A phenylalanine sits on a helix lined with acidic residues, offering a patch of hydrophobic surface amid negative charge. It belongs to our target, a polymerase nucleotidyl transferase domain-containing protein from Methanomicrobiales.

The target sequence is: MIQLILDKGDEIKRICMKYKVKTLSLTGSGFSGTWDPLHSDIDLIIEFQSLSPEEHADCYFGMVEELESLLGYQVDLIEMSAISNPYLRESFLSSQESLYAIT

The binder is an antibody Fv, which starts as: VH: EVQLVESGGGLVQPGGSLRLSCAASGFTLSGPSMHWVRQAPGKGLEWVASIRTYGGDTYYADSVKGRFTISADTSKNTAYLQMNSLRAEDTAVYYCARYAYEYGGRRRLLYWGQGTLVTVSS VL: DIQMTQSPSSLSASVGDRVTITCRASQSIGNFLAWYQQKPGKAPKLLIYSADNLESGVPSRFSGSRSGTDFTLTISSLQPEDFATYYCQQSYYNGILVLTFGQGTKVEIK

Modelled complex:
Amino acid sequence: MIQLILDKGDEIKRICMKYKVKTLSLTGSGFSGTWDPLHSDIDLIIEFQSLSPEEHADCYFGMVEELESLLGYQVDLIEMSAISNPYLRESFLSSQESLYAIT
Amino acid sequence: EVQLVESGGGLVQPGGSLRLSCAASGFTLSGPSMHWVRQAPGKGLEWVASIRTYGGDTYYADSVKGRFTISADTSKNTAYLQMNSLRAEDTAVYYCARYAYEYGGRRRLLYWGQGTLVTVSS
Amino acid sequence: DIQMTQSPSSLSASVGDRVTITCRASQSIGNFLAWYQQKPGKAPKLLIYSADNLESGVPSRFSGSRSGTDFTLTISSLQPEDFATYYCQQSYYNGILVLTFGQGTKVEIK
Repeated sequence: MIQLILDKGDEIKRICMKYKVKTLSLTGSGFSGTWDPLHSDIDLIIEFQSLSPEEHADCYFGMVEELESLLGYQVDLIEMSAISNPYLRESFLSSQESLYAIT
Repeated sequence: EVQLVESGGGLVQPGGSLRLSCAASGFTLSGPSMHWVRQAPGKGLEWVASIRTYGGDTYYADSVKGRFTISADTSKNTAYLQMNSLRAEDTAVYYCARYAYEYGGRRRLLYWGQGTLVTVSS
Repeated sequence: DIQMTQSPSSLSASVGDRVTITCRASQSIGNFLAWYQQKPGKAPKLLIYSADNLESGVPSRFSGSRSGTDFTLTISSLQPEDFATYYCQQSYYNGILVLTFGQGTKVEIK
């Protein structure tokens, strides 16, 4: 899993720039190395730059579409601001690998 | 309720032009792509063109490159297919289609219009 | 471009039969393959997405599977209403959105 994503690093950076991403990280089984390519999604923690609600929706779904097309697997984009469960938040934040951050 | 409605089909001479419309309703403008798929009488489904509404990237089947142009007007929630230099083999029912997307959802090409018939005949 | 080779082009089967339809992709497409059912005069109806996920409202006799670039739609016990044409469809490729349909499989019920 993580090697598949690292091999696509330049394209992931291009997509992040296109969709105005601030940060992107790998989490879940893709980070931990327990990922099963036949039955697992790719879980990514994402933060967008400051966007209007309309542009945020366009970037969110555009990002999903392009990443799925690039990687060949379902992609779950997790925005930490949308998670209120403290146990779930801690689980995602404690196990992640940075893939992109703007300068 | 998501709806896609095609219009603009009809009878046209070879070499002529026609513009199809796909009006979308029942969703926000948050959608990454719109697609045109055609089906000649008694034949299978053939992808024609796609547009990503954010950024405006366009993609075409080889059979229509240079003759067809896909576009979208997000203010009217409508996609278009401009068809020029029409040939008899372009005779088909033309569908527009869109993926279903939601937070945590799966990519599914779920929403299809009813189709609009284009007949290219002398 | 990615080519989808669907087989057979047609088949004839009895109610209750197990029916298998295959699609082969010319290169890796991950698990982004869908199966559609189309009845005459109607738009295609989604059956299976992401190779093996059953769309809501689709009977459980339909199933999908993947082995590498080979994909299979199975109808475990053919019913009279399953008379239709079936298509596979892919939408993956390297950040470029290209959709490709298989040629179709016409299923005729005796």

Every structure here is a prediction, and every verdict on binding is calculated from those structures, not measured. Numbering runs sequentially along each chain, with no antibody scheme. Binder residues are marked heavy or light; the rest are the target's.

At the outset, heavy-chain tyrosines rest on the helix around F61, while heavy-chain arginines pair with D41, E65, E68 and D76. The light chain covers S69 and the loop from G72 to Q74. Each design is compared with the parent sequence, the best so far.

What does S to T at heavy position 33, in CDR-H1, do? Predicted affinity increases. Threonine keeps serine's hydrogen bond to E65, and heavy Y101 now lies against that glutamate as well. The added methyl group may steady the local arrangement without giving up the hydroxyl. This design becomes the parent sequence.

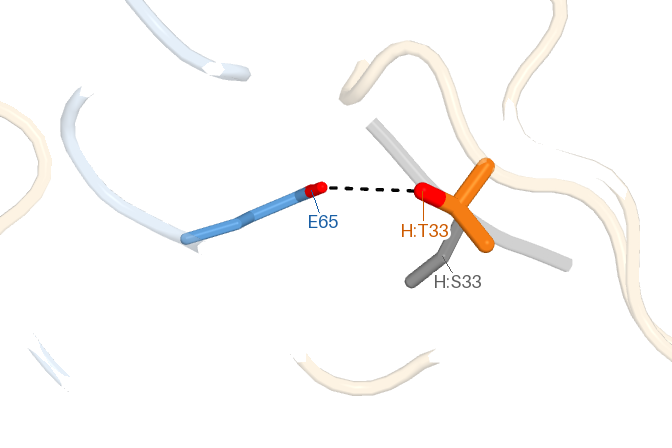
S to T at heavy position 33 near E65, with the old side chain gray, the new one orange and target residues blue. The close-ups each come from a single predicted structure, whose polar contacts are dashed; the description keeps to bonds found in a majority of the models.

How does Y to G at heavy position 101, in CDR-H3, fare? It ranks far lower, and the binder can no longer be placed reliably. The tyrosine rests against F61 and E65 and hydrogen-bonds to the latter. Glycine can replace neither ring nor hydroxyl, which probably explains the loss.

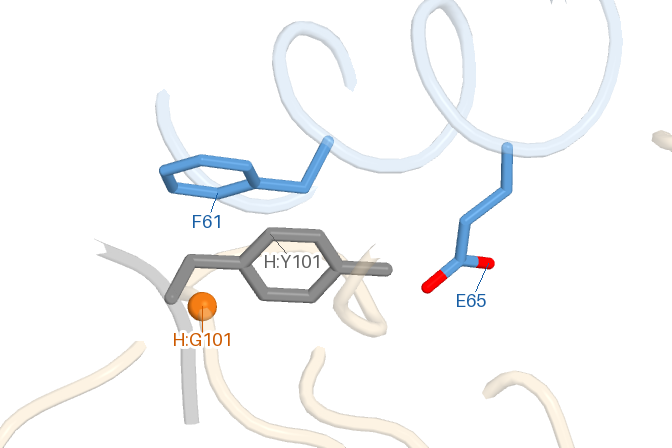
Y to G at heavy position 101, overlaid on the parent pose, with F61 and E65.

What about Y to F at light position 93, in CDR-L3? The mutation is predicted to be strongly deleterious, leaving the binding pose uncertain. Only a hydroxyl is removed, from a residue that just grazes S69, so the contacts do not explain the result.

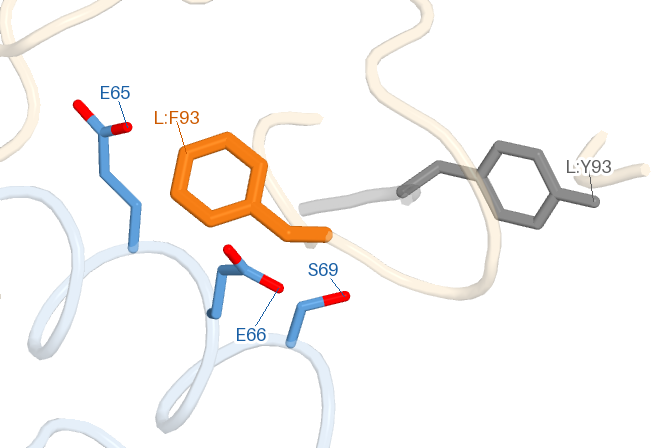
Y to F at light position 93, overlaid on the parent pose, with E65, E66 and S69.

How does Y to S at heavy position 101 compare? Predicted affinity is again much lower, with no dependable pose. Serine has a hydroxyl, but it is probably too short to reach E65 as tyrosine does, and it has no ring to lay against F61.

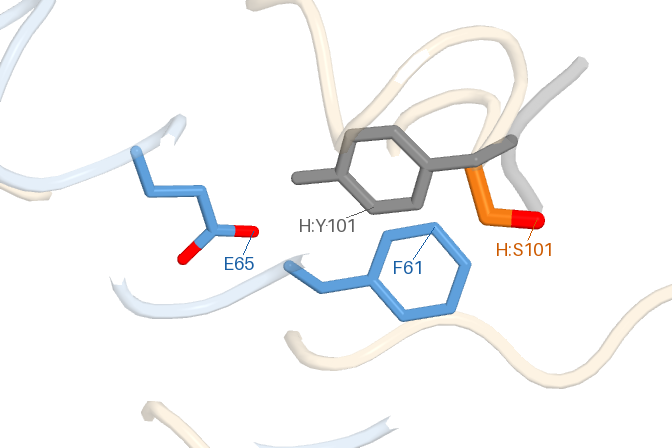
Y to S at heavy position 101, with F61 and E65.

What follows from S to R at heavy position 30, in CDR-H1, together with G to E at light position 30, in CDR-L1? The modelled interaction gets much weaker. Where serine brushed F61, arginine meets E54 and forms a salt bridge with D58. The glutamate skims Y73 as well as G72, which glycine already grazed, and light Y92 loses its close fit against S69. Extra negative charge may suit this acidic surface poorly, but neither mutation can be blamed alone. A new salt bridge evidently guarantees nothing.

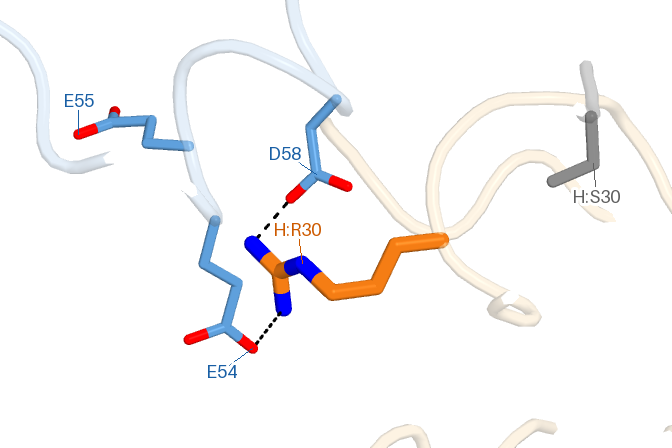
S to R at heavy position 30, with the parent overlaid on the new pose, near E54, E55 and D58.

What is the effect of G to Y at heavy position 105, in CDR-H3? Predicted affinity decreases sharply, and no clear binding mode emerges. The glycine has no consistent contact with the target, so any explanation is indirect: the loop may need its flexibility or lack room for a ring.

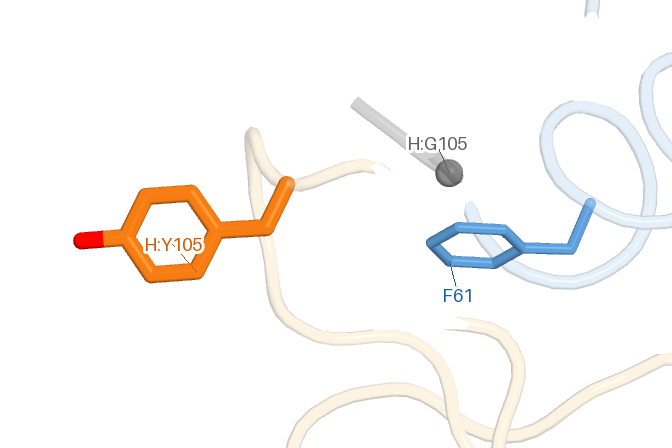
G to Y at heavy position 105, overlaid on the parent pose, with F61.

Where does Y to R at heavy position 54, in CDR-H2, with G to T at light position 95, in CDR-L3, leave the design? It ranks far lower and cannot be positioned with confidence. The tyrosine nestles against Y19, E55, D58 and C59 and hydrogen-bonds to E55; the glycine's backbone hydrogen-bonds to S69. Arginine may fill the ring's space badly despite the nearby acids, or branched threonine may distort the loop. This pair cannot tell us which.

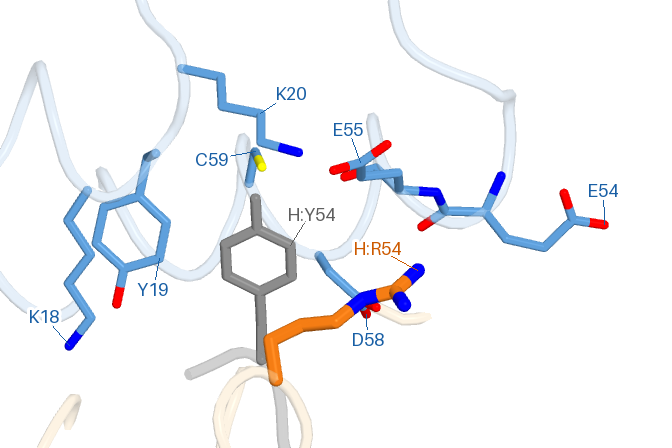
Y to R at heavy position 54, overlaid on the parent pose, with Y19, E55, D58 and C59 among the surrounding residues.

And G to L at heavy position 105? This too is predicted to be highly deleterious, with an unresolved pose. Aromatic and aliphatic replacements fare alike, suggesting that the loop disfavors bulk here, even without a steady target contact to lose.

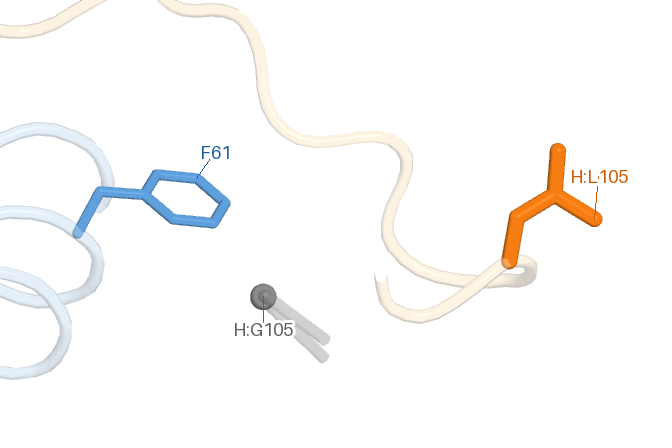
G to L at heavy position 105, overlaid on the parent pose, with F61.

What happens with I to F at light position 96, in CDR-L3? The modelled interaction weakens greatly, and the binder's placement becomes unreliable. Isoleucine sits against E65, which heavy T33, R52 and Y101 also engage. A larger, rigid ring may crowd that busy spot.

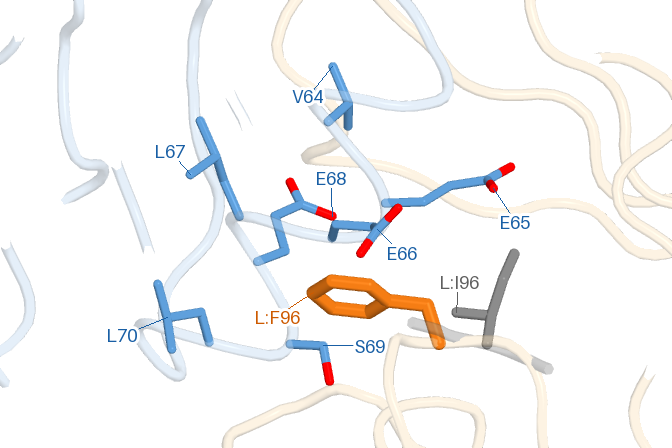
I to F at light position 96, overlaid on the parent pose, with target residues V64 through L70.

What comes of pairing Y to S at heavy position 101 with G to N at heavy position 104, both in CDR-H3? Predicted affinity is far lower, with no trustworthy pose. The glycine only brushes Y60 and D76. Since the serine mutation is already very costly alone, we learn only that asparagine does not rescue it.

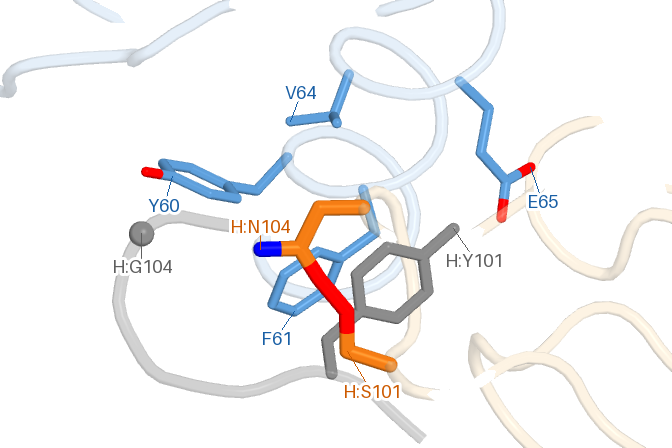
Y to S at heavy position 101 and G to N at heavy position 104, overlaid on the parent pose, with Y60, F61, V64 and E65.

How does L to Y at heavy position 29, in CDR-H1, combine with Y to S at light position 93? Predicted affinity increases. Leucine had no lasting target contact, whereas tyrosine lies against A57, D58 and F61, hydrogen-bonding to the backbone of A57 and D58 and to the D58 side chain. Light S93 grazes S69 as its predecessor did. Heavy Y103 gains contact with H56 and F61, including a hydrogen bond to H56, while heavy T33 loses its bond to E65 and heavy R108 a salt bridge with E68. The new tyrosine is the likelier source of the gain, though it is never tested alone. Both mutations enter the parent sequence.

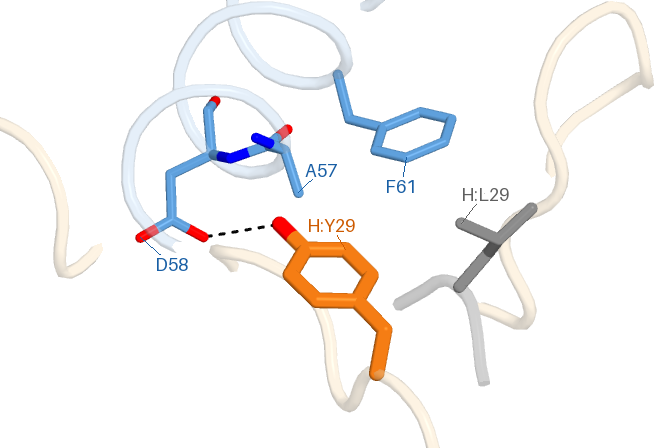
L to Y at heavy position 29, with A57, D58 and F61.

What does G to D at light position 95 bring? The design ranks much lower. Glycine's backbone hydrogen bond to S69 gives way to a glancing contact. Heavy Y29 loses its bonds to the target backbone, and heavy R107 its salt bridge with E68. Heavy R106 and R108 gain salt bridges with D76 and E68, and heavy Y103 reaches A57, without making up the difference. A side chain here may shift the whole interface, which would also fit the threonine design.

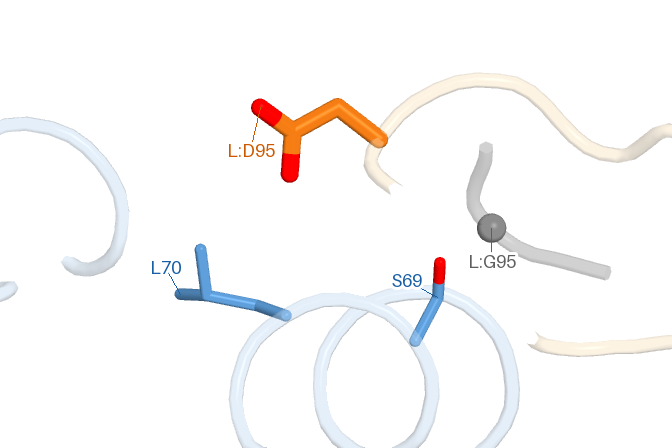
G to D at light position 95, with the parent overlaid on the new pose, near S69 and L70.

What if Y to D at heavy position 101 accompanies I to D at light position 96? Predicted affinity falls steeply, and the pose is uncertain. Both original residues lie against E65, and the tyrosine also covers F61. Aspartates would shed hydrophobic surface and probably repel the glutamate, though their separate effects are unknown.

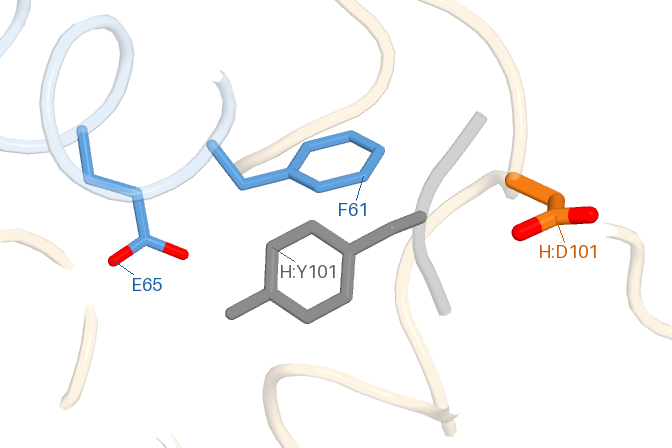
Y to D at heavy position 101, with F61 and E65.

How does R to E at heavy position 107, in CDR-H3, turn out? The modelled interaction is far weaker, without a reliable arrangement of the partners. Arginine forms a salt bridge with E68, so reversing its charge likely turns attraction into repulsion.

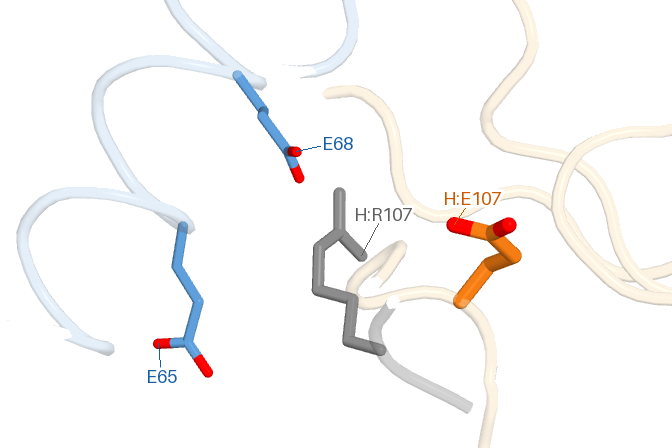
R to E at heavy position 107, overlaid on the parent pose, with E65 and E68.

What results from E to Q at heavy position 102, in CDR-H3, plus S to L at light position 93? The pair is predicted to be strongly deleterious. Old and new residues alike only skim F61 and S69, respectively. Elsewhere, heavy Y29 loses its hydrogen bond to the D58 backbone, heavy Y54 its snug fit against E55, and light Y92 the bond from its backbone to S69. Both designs lacking a hydroxyl at light position 93 fare poorly, hinting at a polar preference, but the glutamine could be responsible here.

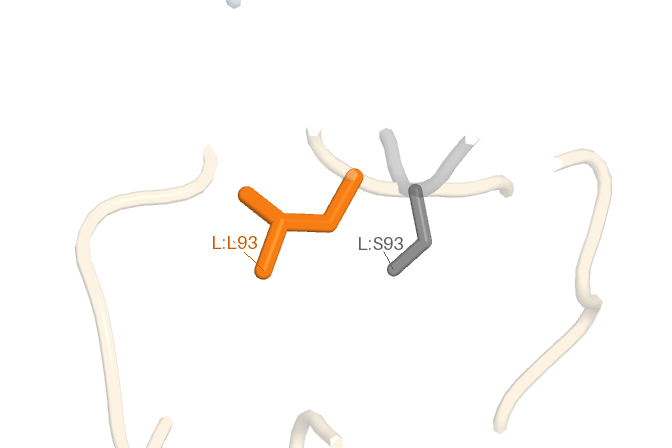
S to L at light position 93, with the parent overlaid on the new pose and no target residue close enough to draw.

The best design overall carries heavy Y29, heavy T33 and light S93. It ranks far higher than the start, and its predicted interface is moderately confident.

Its sequence is: VH: EVQLVESGGGLVQPGGSLRLSCAASGFTYSGPTMHWVRQAPGKGLEWVASIRTYGGDTYYADSVKGRFTISADTSKNTAYLQMNSLRAEDTAVYYCARYAYEYGGRRRLLYWGQGTLVTVSS VL: DIQMTQSPSSLSASVGDRVTITCRASQSIGNFLAWYQQKPGKAPKLLIYSADNLESGVPSRFSGSRSGTDFTLTISSLQPEDFATYYCQQSYSNGILVLTFGQGTKVEIK

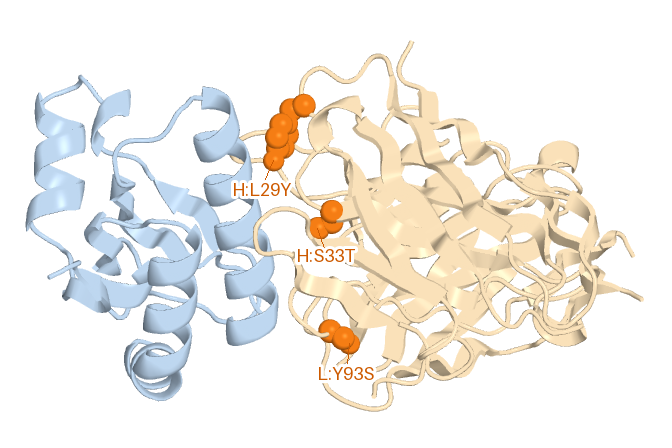
The whole final complex, with the target pale blue, the binder pale orange and side chains that differ from the start as orange spheres.

For this target, the predictions favor tyrosines along the helix around F61, where rings can cover surface and hydroxyls can reach polar groups. Heavy Y101, on F61 and E65, has the clearest support, with heavy Y29, Y54 and Y103 extending that pattern. Heavy T33 is preferred to serine. Positive charge suits the acidic residues: heavy R107 pairs with E68, R52 with E65 and E66, and R106 with D41, although only R107 is tested. Heavy D57 supplies the opposite charge for K18.

On the light chain, the models favor keeping F32 and Y92 around G72, isoleucine at position 96 against E65, glycine at position 95 beside S69 and, tentatively, a hydroxyl at position 93. They disfavor shrinking heavy Y101, adding bulk at heavy position 105 or light position 96, and placing acidic side chains near E65, E68 or S69.